The target is a bacterial thymidylate kinase-like domain-containing protein.

Target sequence: MRGKFIVIYGINNIGKSTQVRMLVEALRQRGTETESMKFPIYDLEPTGPRLDHILREDIEKGISEIELQKIYAQNRRDFEPKLRSILERGTWMVAEDYTGTGIAWGWTKGAHLETLEKMNGGLLKEDAAILLDGERFLHAKERNHIHERQDALTALCREKHQALANRYGWQVVNANQTQEKIHQEIFRLIK

Starting binder sequence: MPRFDYDSEEREQRVRDFLEDLWQEVQERAASMSPEDADDLVLRFYEIMEQMADDDIYEEFLERR

Co-folded model of the target and the binder:
Amino acid sequence: MRGKFIVIYGINNIGKSTQVRMLVEALRQRGTETESMKFPIYDLEPTGPRLDHILREDIEKGISEIELQKIYAQNRRDFEPKLRSILERGTWMVAEDYTGTGIAWGWTKGAHLETLEKMNGGLLKEDAAILLDGERFLHAKERNHIHERQDALTALCREKHQALANRYGWQVVNANQTQEKIHQEIFRLIK
Amino acid sequence: MPRFDYDSEEREQRVRDFLEDLWQEVQERAASMSPEDADDLVLRFYEIMEQMADDDIYEEFLERR
């Protein structure tokens, strides 16, 4: 029986990594062969090392968002043969982030939605997609104008994730609950 | 039978190493910039971090300010 490809989406520091770990543990305890991962895959040739280089160039002189998102999309495409092989063996994959992440961020940063969708065209679709949605709790003791600008960008990205959840039919789970309650909702949705 | 997570401590360490190195470069460049340009460069670093970092790494870098 083919394994399932499950993706957990959400802005950073919303609890994605914790929920991936908890879901993997629960699936394994049920007797399901399960692996986990996070996109992008920084050691995957050829785009992993290119991401490091491009991000350094972005710091130096700025790189168009479209150019950057194309590299992220190709990284996903380069991994797809391995992903299909894992699923064909009956192993489930629980991923943190995927195509929706790149689309949400590219859209947030001003790229056109249709262009972002096209560059990710033909990639394997997740069998289930969950969006962890809620307000982040950050522990920074002092806030400055840079943090405020970053908060505004993150809030916009959250809105784009919500819009994509509606557009693509992702299951939305309230992130402002206990870790165990969030996990139980996700596990129920995965079946 | 336990399985090794594909994207485990090795990935986390690689991302941390990259972000540490990039942050050092940002600070070096920002030291010779106008305050406004330095702020824009730091914000760009935070944008990169937002796309790359796990929750633990992200929170750690935010506390450095």

All structures and outcomes here come from computational prediction, and none has been measured.

The first candidate carries Asp5Tyr, in the binder's opening loop, where the aspartate forms a salt bridge with the target's Arg28 and a hydrogen bond to its Ser36. Predicted binding is essentially unchanged, so the starting design remains the baseline. Tyrosine simply rests against Ser36, suggesting that those polar links are replaceable.

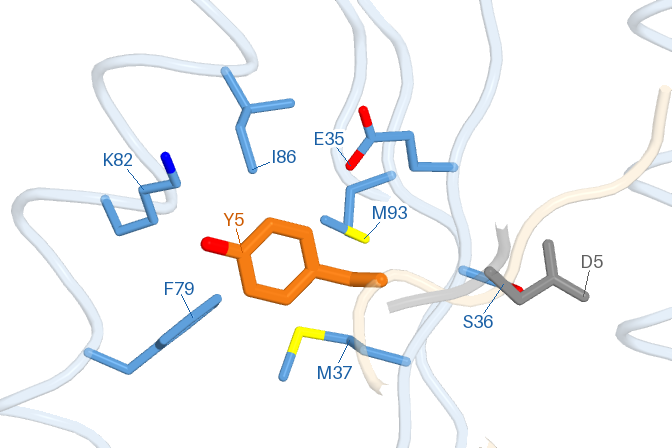
Asp5Tyr near the target's Glu35, Ser36 and Met37, with the old side chain gray, the new one orange and target residues blue. Here and below, any dashes link polar atoms that lie close in one sampled model; only those that persist from model to model count as bonds in the text.

Asp55Asn/Glu63Tyr alters the binder's third helix. Asp55 hydrogen-bonds to the backbone of the target's Asn13 and Gly15, while Glu63 has no lasting partner. Predicted affinity falls sharply, and no reliable bound arrangement emerges. Backbone NH groups suit a carboxylate, so losing that charge may be costly, though the tyrosine could also be responsible.

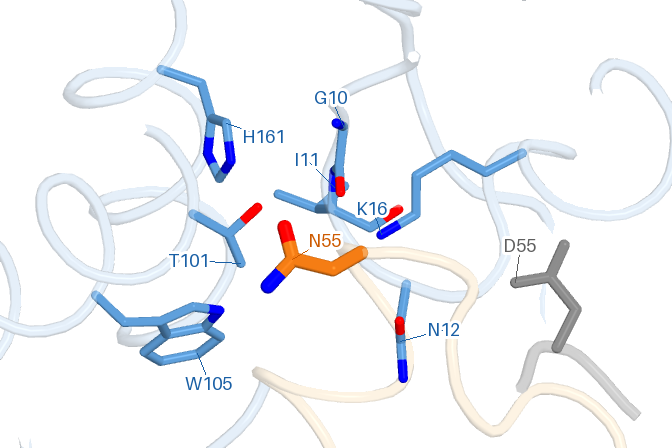
Asp55Asn overlaid on the baseline pose, near the target's Asn12 and Lys16.

In Glu25Gln/Met52Gln, the first-helix glutamate pairs with the target's Arg56, and the second-helix methionine lies against its Tyr42 and Leu55. The candidate ranks about level and is not kept. Gln25 hydrogen-bonds to the target's Glu60 and Arg56 backbone, and Gln52 to its Tyr42 and Tyr72. These bonds may just offset the lost charge and hydrophobicity.

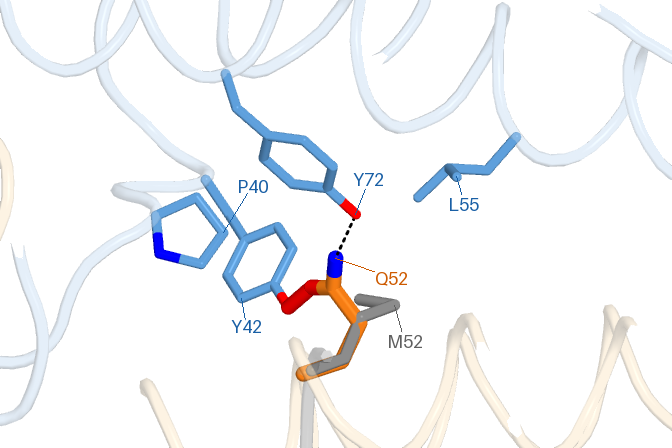
Met52Gln among the target's Pro40, Tyr42, Leu55 and Tyr72.

Arg11Met replaces a first-helix arginine that touches the target's Lys38 and Tyr42 and hydrogen-bonds to its Pro40 backbone. The edit is predicted to destabilize the complex severely, leaving the binder's placement uncertain. Methionine is long but uncharged and cannot donate that bond, so the arginine's polar tip probably matters.

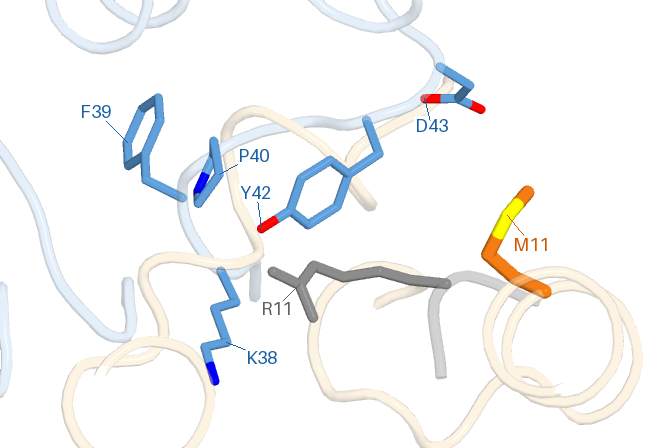
Arg11Met overlaid on the baseline pose, beside the target's Lys38, Pro40, Tyr42 and Asp43.

Arg3Tyr/Glu59Thr/Leu62Ile/Arg65Tyr changes both ends of the binder. Arg3 lies against the target's Glu35 and Arg65 against its His147, while the other two only graze the target. The predicted effect is strongly negative, with no dependable docking. The modest original contacts do not explain so large a loss, and no single edit can be blamed.

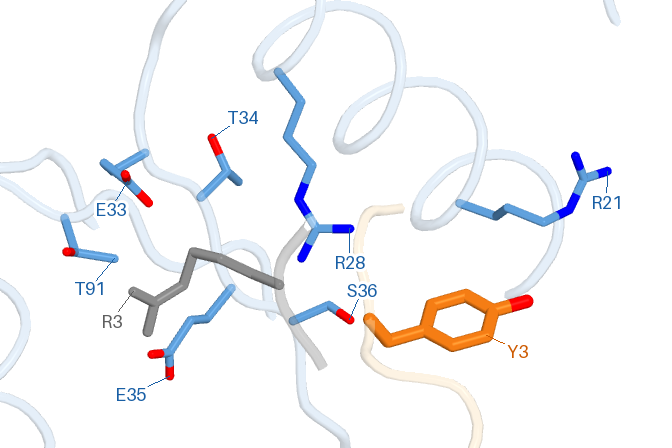
Arg3Tyr overlaid on the baseline pose, near the target's Arg28, Glu33 and Glu35.

Next comes Tyr46Thr/Asp55Leu/Glu59Leu/Glu63His. The binder's Tyr46 sits against the target's Ile146 and Gln150, Asp55 holds the backbone around its Asn13, and the glutamates make little contact. This ranks far worse, and the prediction finds no clear placement. Losing the Asp55 carboxylate is again a suspect, as is removing the aromatic surface at position 46.

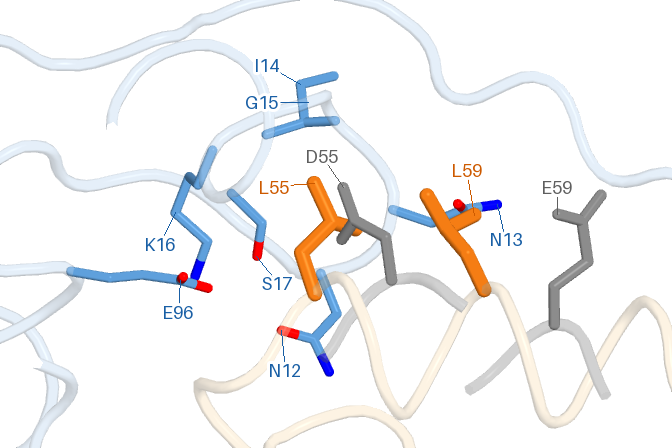
Asp55Leu and Glu59Leu overlaid on the baseline pose, near the target's Asn12 through Ser17.

In Asp7Phe/Leu43Phe/Met52Asn/Glu63Ser, Asp7 starts against the target's Met37 and Lys38, Leu43 against its Arg149 and Gln150, Met52 against its Tyr42 and Leu55, and Glu63 against nothing consistently. Predicted affinity holds steady, and the baseline stays. Phe7 moves to the target's Val20 and Ser36, Phe43 also reaches its Leu153, and Asn52 hydrogen-bonds to its Tyr42 and Tyr72. Position 52 again seems to accept an amide, although gains and losses could be cancelling.

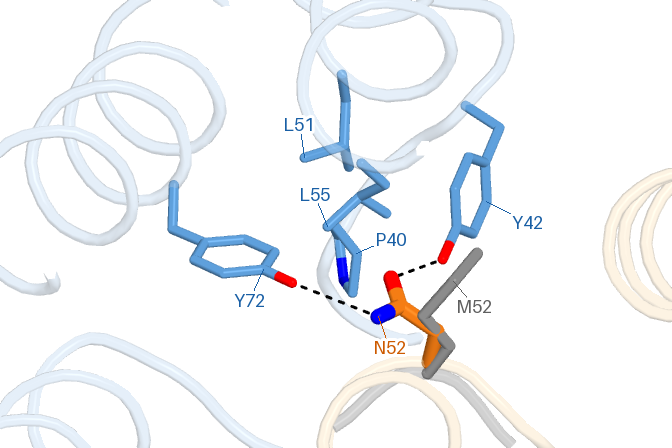
Met52Asn beside the target's Tyr42, Leu55 and Tyr72.

Leu43Tyr/Arg44Leu edits neighbors on the second helix. Leu43 meets the target's Arg149 and Gln150, and Arg44 lies along its Asp58 and Ile59. Predicted binding is much weaker, without a trustworthy pose. Since position 43 has just tolerated a ring, suspicion leans toward losing the arginine beside an acidic target residue.

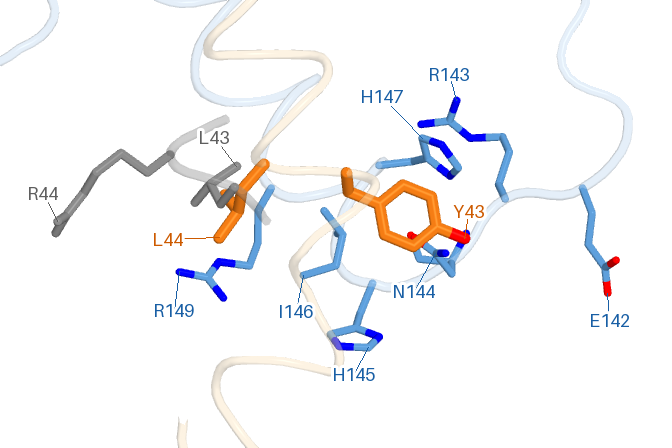
Leu43Tyr and Arg44Leu overlaid on the baseline pose, near the target's His145, Ile146 and Arg149.

Arg14Ile/Ile48Lys replaces an arginine touching the target's Tyr42 and an isoleucine touching its Leu55 and Ile59. The predicted effect is neutral, and neither edit is kept. Ile14 contacts the target's Asp43. Lys48 preserves the isoleucine's contacts and pairs with the target's Asp58, but nearby Lys109 on the target may repel it enough to erase the benefit.

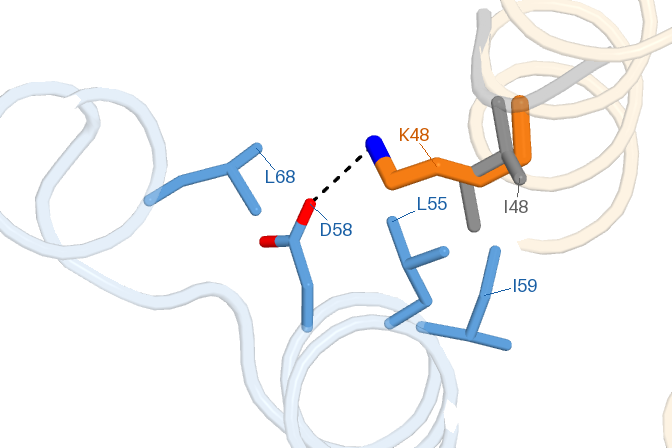
Ile48Lys next to the target's Leu55, Asp58 and Ile59.

Arg44Tyr, on its own, changes the arginine lying along the target's Asp58 and Ile59. Predicted affinity drops steeply, and the binder's position becomes unclear. With both leucine and tyrosine appearing in heavy losses, this site likely needs a flexible, positive side chain.

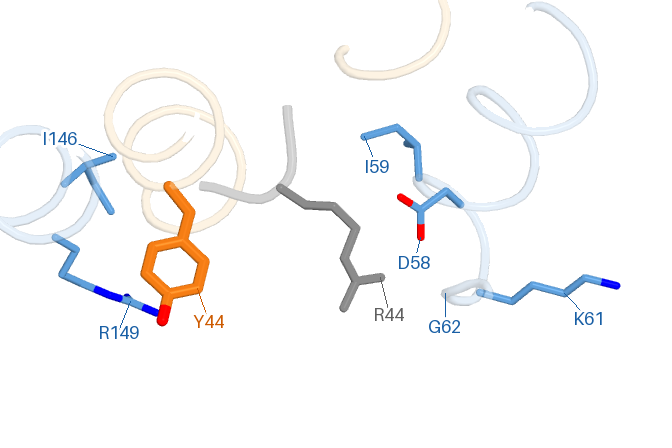
Arg44Tyr overlaid on the baseline pose, near the target's Asp58 and Ile59.

Arg3Asn/Arg29Ser removes one arginine that touches the target's Glu35 and another that forms a salt bridge with its Glu60. The ranking hardly moves, and the baseline stands. Neither new residue keeps a consistent contact, which suggests that both arginines are dispensable.

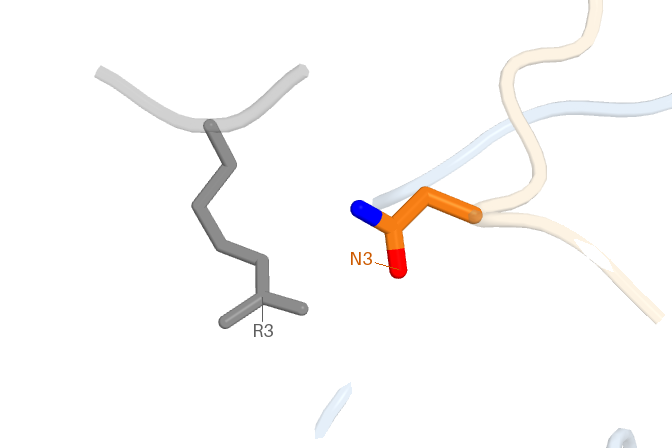
Arg3Asn with the old binder overlaid on the new pose, and no target residue close enough to draw.

Asp39Glu lengthens a second-helix side chain that hydrogen-bonds to the target's His145 and touches its Ile146. It is predicted to stabilize the complex and becomes the baseline. Glu39 keeps the hydrogen bond and gains a salt bridge with the target's Arg149, probably thanks to its extra reach. Elsewhere, the binder's Arg44 pairs with the target's Glu65. The binder's Arg11 loses its bond to the target's Pro40, so that bond alone is unlikely to explain the Arg11Met result.

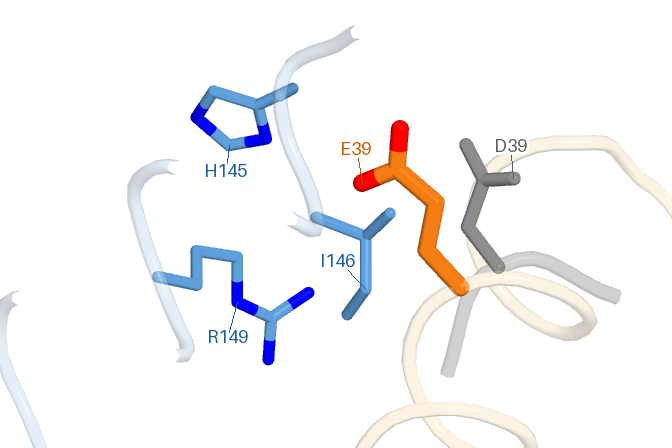
Asp39Glu with the target's His145, Ile146 and Arg149.

On this baseline, Val26His/Leu43Arg replaces a first-helix valine touching the target's Ile59 and a leucine spanning its Ile146, Arg149, Gln150 and Leu153. Predicted binding is stronger, and both edits carry forward. His26 hydrogen-bonds to the backbone of the target's Leu55, which a valine side chain cannot do. Arg43 touches only the target's like-charged Arg149, so its contacts offer no explanation for the gain. The histidine is a plausible contributor, but neither edit is tested alone.

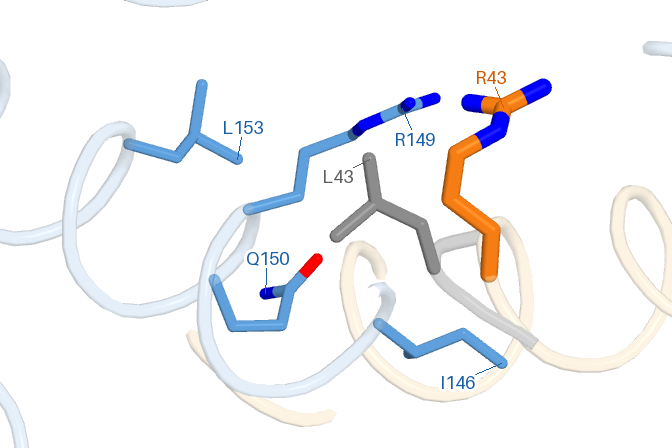
Leu43Arg facing the target's Ile146, Arg149, Gln150 and Leu153.

In Asp7Tyr/Val15Leu/Arg43Phe/Gln51Met, Asp7 now pairs with the target's Arg28, Val15 touches its Tyr42, and Arg43 its Arg149. Gln51 hydrogen-bonds to the target's Gln69 and lies against its Tyr72 and Trp105. Predicted affinity rises, making this the baseline. Tyr7 covers the target's Val20, Ser36 and Met37 and hydrogen-bonds to its Glu96, while Leu15 stays on its Tyr42. Phe43 removes the like-charge pairing and regains the target's Gln150 and Leu153. Met51 settles among the target's Tyr72, Thr101, Gly102 and Trp105, whose rings suit a flexible nonpolar chain. Fuller packing probably helps, but the credit belongs to the group.

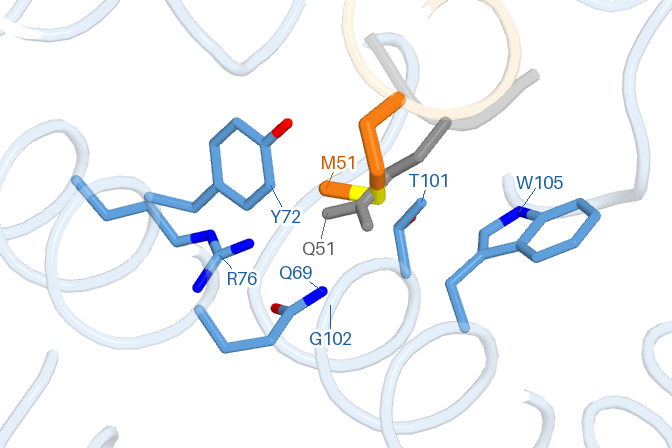
Gln51Met among the target's Gln69, Tyr72, Thr101, Gly102 and Trp105.

Leu22Arg/Glu63Arg changes a first-helix leucine resting on the target's Leu55 and Arg56, and a glutamate that just brushes its His139. The predicted effect is large and negative, so both edits are dropped. Arg22 retains only the target's Arg56, Arg63 has no stable partner, and the binder's Leu15 leaves the target's Tyr42. Trading hydrophobic contact for a positive charge beside another arginine is the likelier cause.

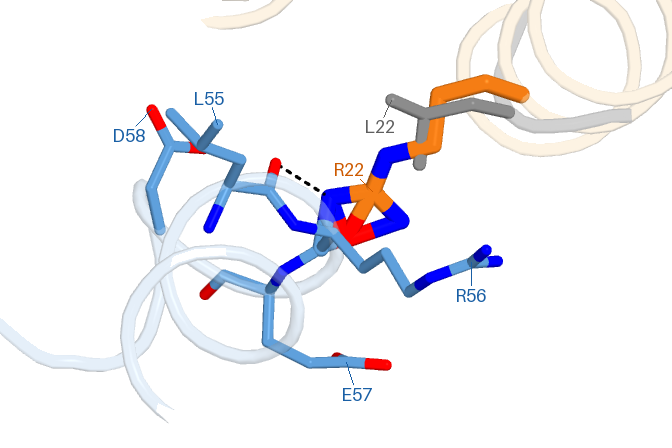
Leu22Arg near the target's Leu55 and Arg56, with the old binder overlaid on the new pose.

Phe18Leu shrinks a first-helix residue that spans the target's Tyr42, Asp52, Leu55 and Arg56. The candidate ranks far worse, with no convincing bound structure, and is set aside. Leucine is also hydrophobic, so the ring's size and flat shape are probably what this surface needs.

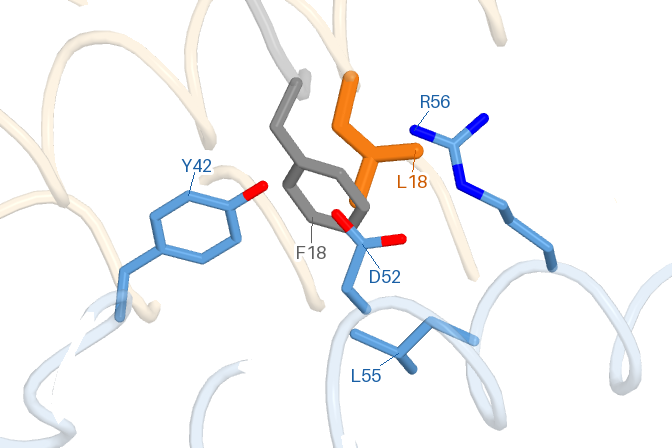
Phe18Leu overlaid on the baseline pose, among the target's Tyr42, Asp52, Leu55 and Arg56.

The best design is therefore the baseline carrying Asp7Tyr/Val15Leu/Val26His/Asp39Glu/Leu43Phe/Gln51Met relative to the start. It ranks far better than the starting binder, and its interface is predicted with confidence.

Final binder sequence: MPRFDYYSEEREQRLRDFLEDLWQEHQERAASMSPEDAEDLVFRFYEIMEMMADDDIYEEFLERR

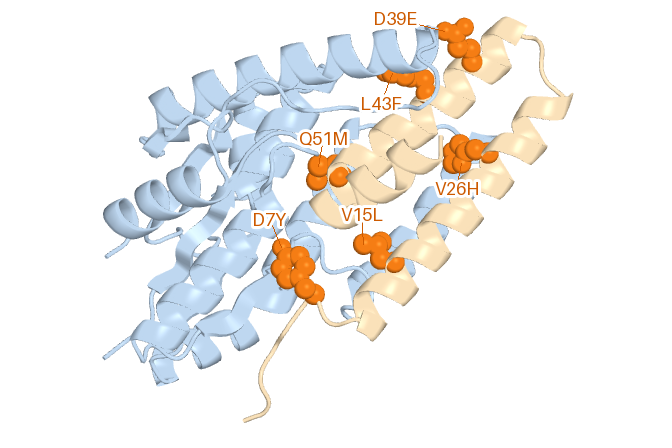
The whole final complex, with the target pale blue, the binder pale orange and side chains that differ from the start as orange spheres.

For this target, the predictions favor an aromatic ring at binder position 18, over the target's Tyr42 and Leu55, and arginines at positions 11 and 44, which in the final design pair with the target's Asp43 and Asp58. They also favor glutamate at 39, long enough to reach the target's Arg149. Each of these preferences rests on a single-edit comparison.

Combined edits give less certain support for aspartate at binder position 55, against the backbone of the target's Asn13 to Lys16, and for leucine at 22 and tyrosine at 46. The same caution applies to methionine at 51 beside the target's Trp105, and to Tyr7, Leu15, His26 and Phe43 on the binder. Binder positions 3, 5, 14, 25, 29, 48 and 52 tolerate some changes without a predicted gain.

The predictions argue against shrinking the ring at 18, removing the charge at 11, 44 or probably 55, and placing a positive residue at 22 beside the target's Arg56. Extra hydrogen bonds or salt bridges do not by themselves ensure stronger predicted binding.